An aspartate on a helix of sarcoplasmic calcium-binding protein 1, the target, placed a negative charge right beside a patch of leucine and isoleucine side chains. A 63-residue minibinder, two helices joined by a loop, was modelled across this mixed surface. All structures and outcomes described here came from computation, and no affinity was measured.

Target sequence: AYSWDNRVKYVVRYMYDIDNNGFLDKNDFECLALRNTLIEGRGEFNEAAYANNQKIMSNLWNEIAELADFNKDGEVTIDEFKKAVQNVCVGKAFATFPAAFKVFIANQFKTVDVNGDGLVGVDEYRLDCISRSAFANIKEIDDAYNKLATDADKKAGGISLARYQELYAQFISNPDESANAVYLFGPLKEVQ

Starting binder: MLTKEEKFEILIEAYKKFREFYDELFEELKNDDGDGGITPDDIARVYKYFYREKKEAIKEIFQ

On the binder's first helix, K4 paired with that aspartate, target D123, and E5 with target R126, while F8, I12 and Y15 covered the patch around target I130. The second helix ran from target C31 past L38 and R42 to L127. This design served as the first lead.

Per the model, K16M probably lowered affinity for the target. Binder K16, on the first helix, had rested against target A134, whereas the methionine variant could not be placed reliably. Methionine keeps a long side chain but drops the charge, which may have mattered, although the contacts did not show how. The starting design stayed.

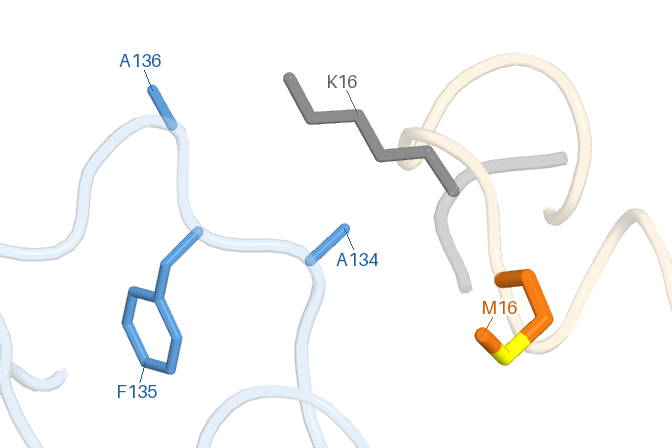
K16M is laid onto the earlier pose near target A134, F135 and A136, with the old side chain gray, the new one orange and target residues blue. The close-ups each come from a single predicted structure, whose polar contacts are dashed; the text counts only contacts that most of the models share.

The binder with F26V was predicted to outbind the starting design and became the current lead. On the first helix, F26 had only grazed target I18, while valine settled against target D19. The smaller side chain may have fitted more easily beside this target loop.

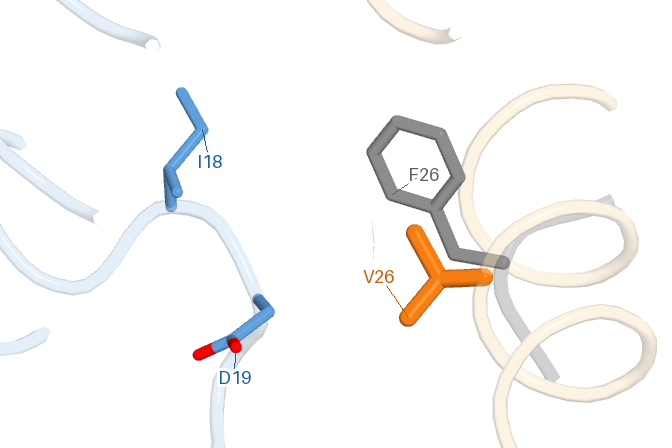
F26V is shown with target I18 and D19.

After R19A, P40S and Y51I together, predicted binding deteriorated sharply, and the set was dropped. Binder R19 had brushed target Y14 and S133, P40 had met target E30 and C31, and Y51 had covered target I39, R42 and G43. No dependable pose remained. Lost packing along the second helix was a plausible cause, but no single substitution could be blamed.

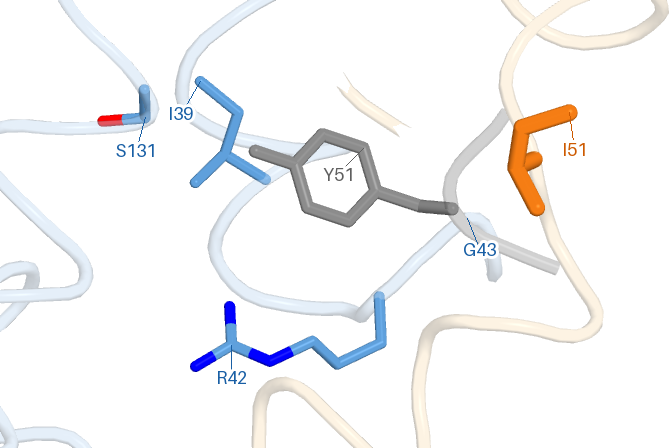
Y51I is laid onto the earlier pose beside target I39, R42, G43 and S131.

Following Y22W, the binder was expected to bind much more tightly, and this variant became the current lead. Like tyrosine, the first-helix tryptophan hydrogen-bonded to the backbone of target I18. Elsewhere, binder R52 gained a salt bridge to target E44, and binder A44 lost its packing against target L34. The larger ring may have shielded the hydrogen bond better, though the contacts hardly explained so large a gain.

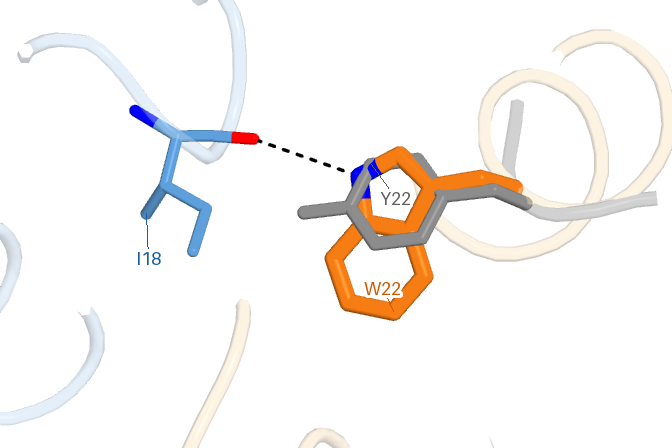
Y22W is shown with target I18.

After Y51W, the modelled binder likely bound far more loosely, so tyrosine stayed. The second-helix tryptophan still met target I39 and R42 and added G43, but binder K55 and I58 came away from R42. Target E44 switched partners from binder R52 to K55, and binder R19 approached the similarly charged target R13. The bulkier ring perhaps unsettled its neighbours.

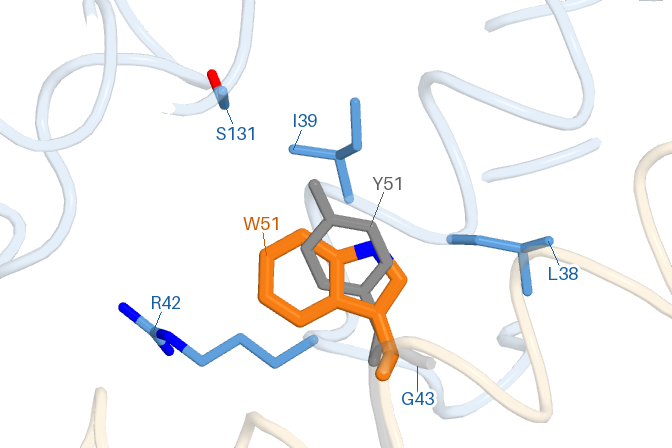
Y51W is shown among target L38, I39, R42, G43 and S131.

According to the model, F8I probably lowered affinity greatly, and it was discarded. Binder F8 had nestled among target D123, R126, L127, I130 and I138, and with isoleucine no convincing complex emerged. Hydrophobicity alone seemed insufficient here, since a short, branched side chain cannot cover the same surface as a flat ring.

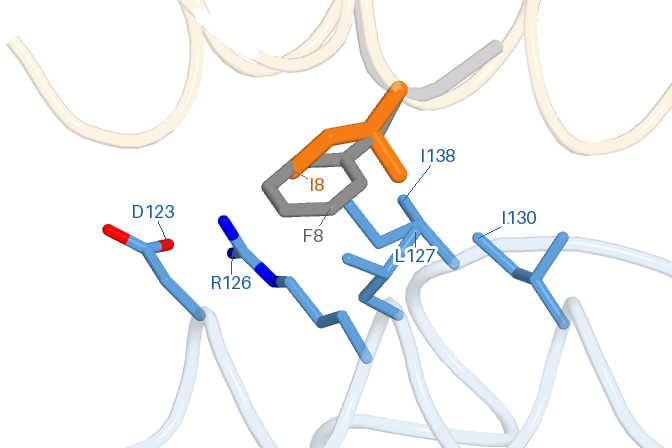
F8I is shown among target D123, R126, L127, I130 and I138.

The binder with K48N underperformed the current lead in the prediction and was set aside. Asparagine, like lysine, lay against target L38 from the second helix. However, binder Y47 lost its packing on L38, and binder K55 left target R42 and replaced R52 as the partner of target E44. Lysine's longer chain may have supported this local arrangement.

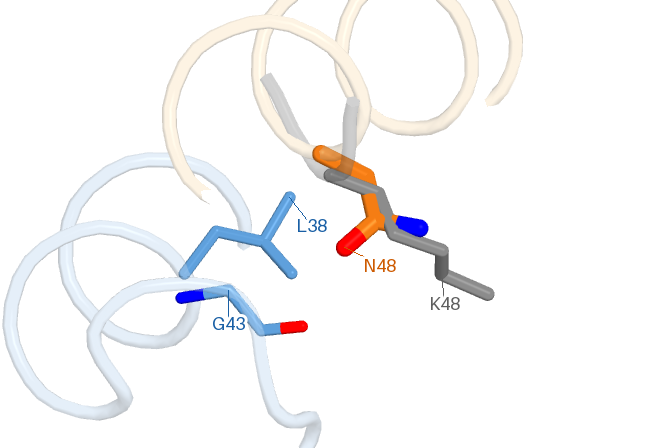
K48N is shown with target L38 and G43.

With Y15F, I58K and F62I, computed binding deteriorated severely, and none was kept. Binder Y15 had contacted target I130 and S131, I58 had spanned target R42 and L127, and F62 had covered target V114, D123, E124 and L127. The variant's placement was uncertain. Removing a hydroxyl, putting lysine near an arginine and giving up a ring could each have contributed.

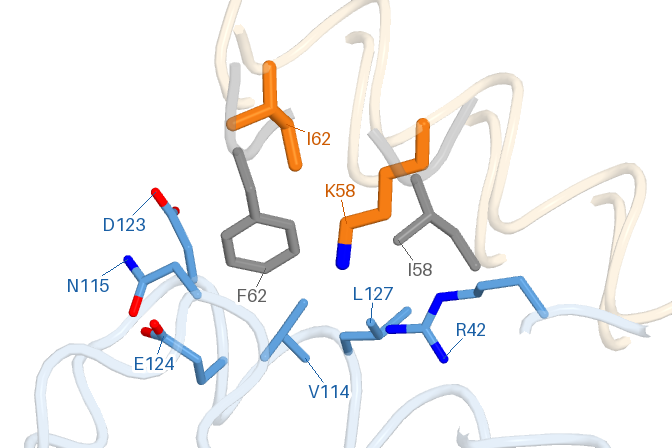
F62I and I58K are laid onto the earlier pose near target R42, V114, D123, E124 and L127.

Following K16T, P40F and F62Q, the binder was expected to bind much less tightly, leaving the current lead unchanged. Binder K16 had by now only skimmed target A134, P40 had sat on target C31, and F62 had adjoined target V114 and L127. No trustworthy pose was found. Crowding near C31 or a polar amide on hydrophobic surface might have been responsible.

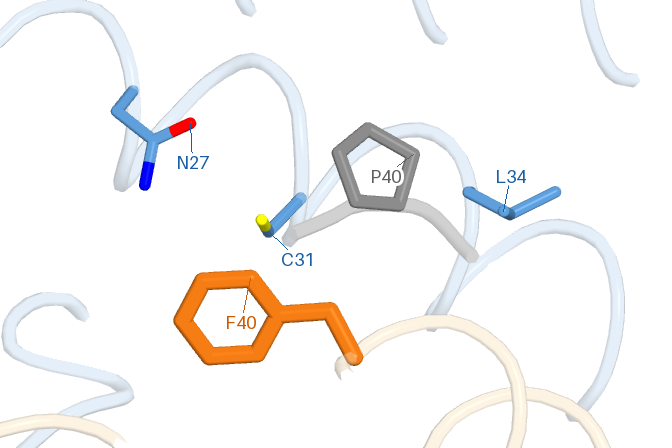
P40F is laid onto the earlier pose beside target N27, C31 and L34.

After F8W, R52S and I58E, the binder likely bound far more loosely in the model, and the set was rejected. Binder W8 kept the old packing and added a hydrogen bond to target D123, while E58 formed a salt bridge with target R42 and still touched L127. But S52 gave up arginine's contacts with target R42, G43 and E44, binder E5 lost its bridge to target R126, and binder K4 stopped packing against D123. The new polar bonds apparently failed to repay these losses.

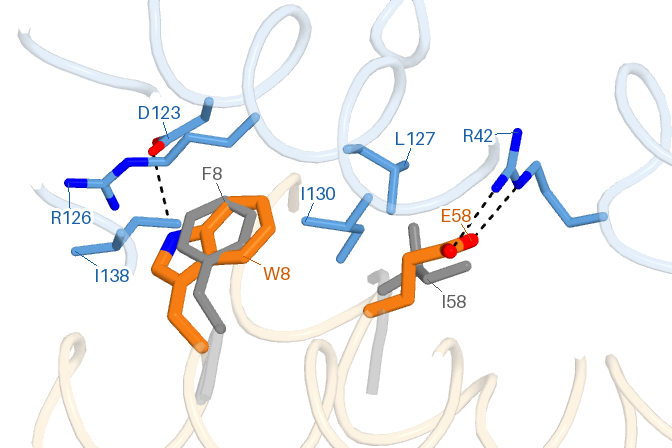
F8W and I58E are shown with target R42, D123, R126, L127, I130 and I138.

Per the model, Y15Q, I38V and K48G together probably lowered affinity, and they were not retained. Binder Q15 kept target I130 but lost S131, and G48 scarcely reached target L38, which binder Y47 also released. In the binder's loop, V38 preserved the contacts with target D19 and N27. Thinner packing and a broken salt bridge between binder R52 and target E44 may have accounted for the decline.

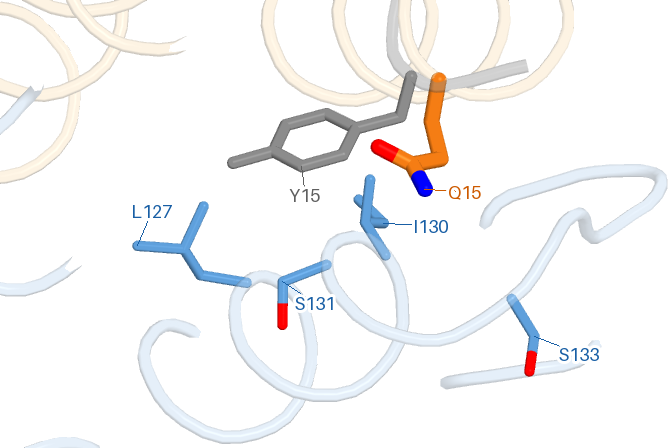
Y15Q is shown with target L127, I130, S131 and S133.

The binder with K4L was predicted to fall far short of the current lead, so lysine remained. Near the start of the first helix, K4 had both leaned on target D123 and formed a salt bridge with it. Leucine left the binding pose unresolved, suggesting that a hydrocarbon side chain could not stand in for the charge pair.

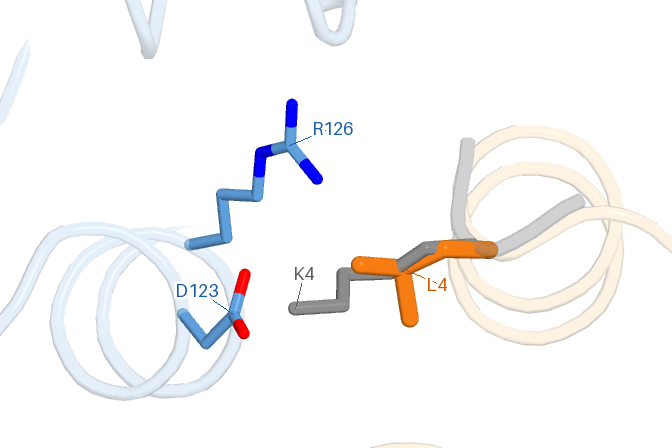
K4L is shown with target D123 and R126.

After T39S, I43V and A44Y, predicted binding improved, and all three entered the current lead. On the second helix, A44 had hardly reached target L34 and L38, whereas tyrosine lay against both and against F45. Binder V43 kept target C31, L34 and R35 but lost I18, and loop residue S39, like threonine, only brushed C31. Filling the hydrophobic patch was an appealing explanation, although A44Y was never tested alone.

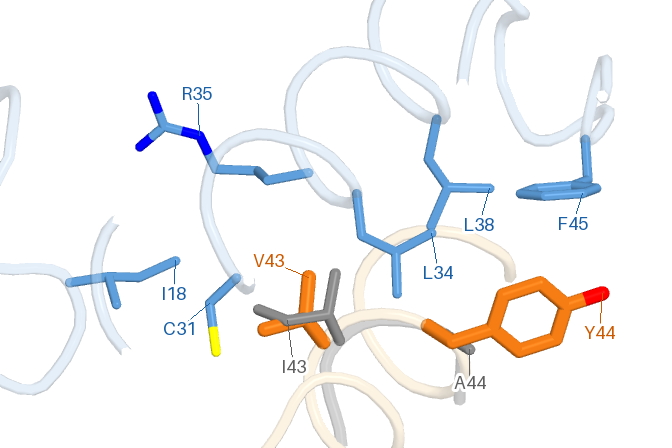
I43V and A44Y are shown with target I18, C31, L34, R35, L38 and F45.

Following Y15R, the binder was expected to hold the target much less tightly, and tyrosine was retained. Arginine still touched target I130 and hydrogen-bonded to the backbone of I130, S131 and R132, but no longer packed against S131. Binder W22 and K30 also lost packing on target I18 and N21, respectively. The cost of partly burying a charge may have outweighed the added bonds, both here and at binder E9 and K55.

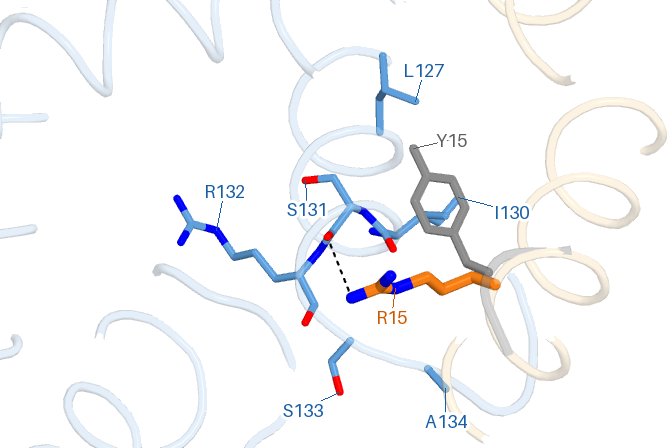
Y15R is shown with target L127, I130, S131, R132, S133 and A134.

After L11I, I38V and Y49P, the modelled binder likely bound more loosely, and the variant was dropped. Binder position 11 still grazed target L127 and I130, position 38 kept target D19 and N27, and position 49 still made no lasting contact. Binder Y47, however, slipped off target L38. Proline lacks the backbone hydrogen that a helix needs and may have distorted the second helix, though its effect was not isolated.

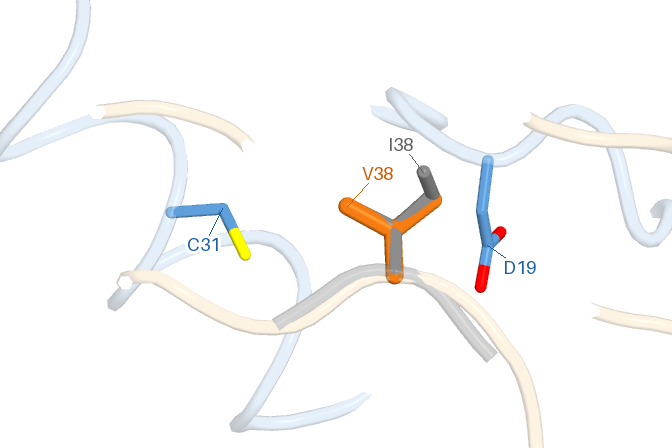
I38V is shown with target D19 and C31.

The best design overall carried Y22W, F26V, T39S, I43V and A44Y. Its interface was modelled with confidence, and its predicted binding was far better than that of the starting design.

Final binder: MLTKEEKFEILIEAYKKFREFWDELVEELKNDDGDGGISPDDVYRVYKYFYREKKEAIKEIFQ

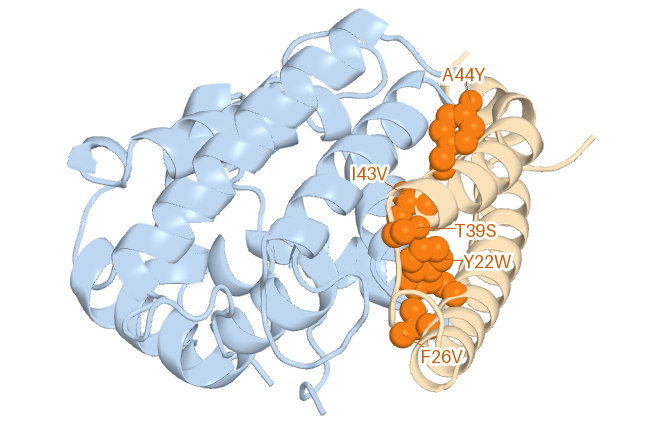
The whole final complex is shown with the target pale blue, the binder pale orange and the side chains that differ from the start as orange spheres.

Taken together, the predictions favored a binder with a positive side chain at position 4 facing target D123, phenylalanine at 8 against target L127 and I138, and tyrosine at 15 over target I130 and S131. Beside the target's I18 and D19 loop, they preferred tryptophan at 22 and a compact valine at 26. Lysine fared best among the residues tried at 16 and 48, as did tyrosine at 51, beside target I39 and R42. Support for binder Y44 on the target's L34, L38 and F45 patch, and for keeping binder P40, I58 and F62, came only from combined substitutions. The predictions argued against replacing the aromatic rings at 8 and 15, enlarging the one at 51, trading established packing for extra polar bonds and, more tentatively, placing proline in the middle of a helix.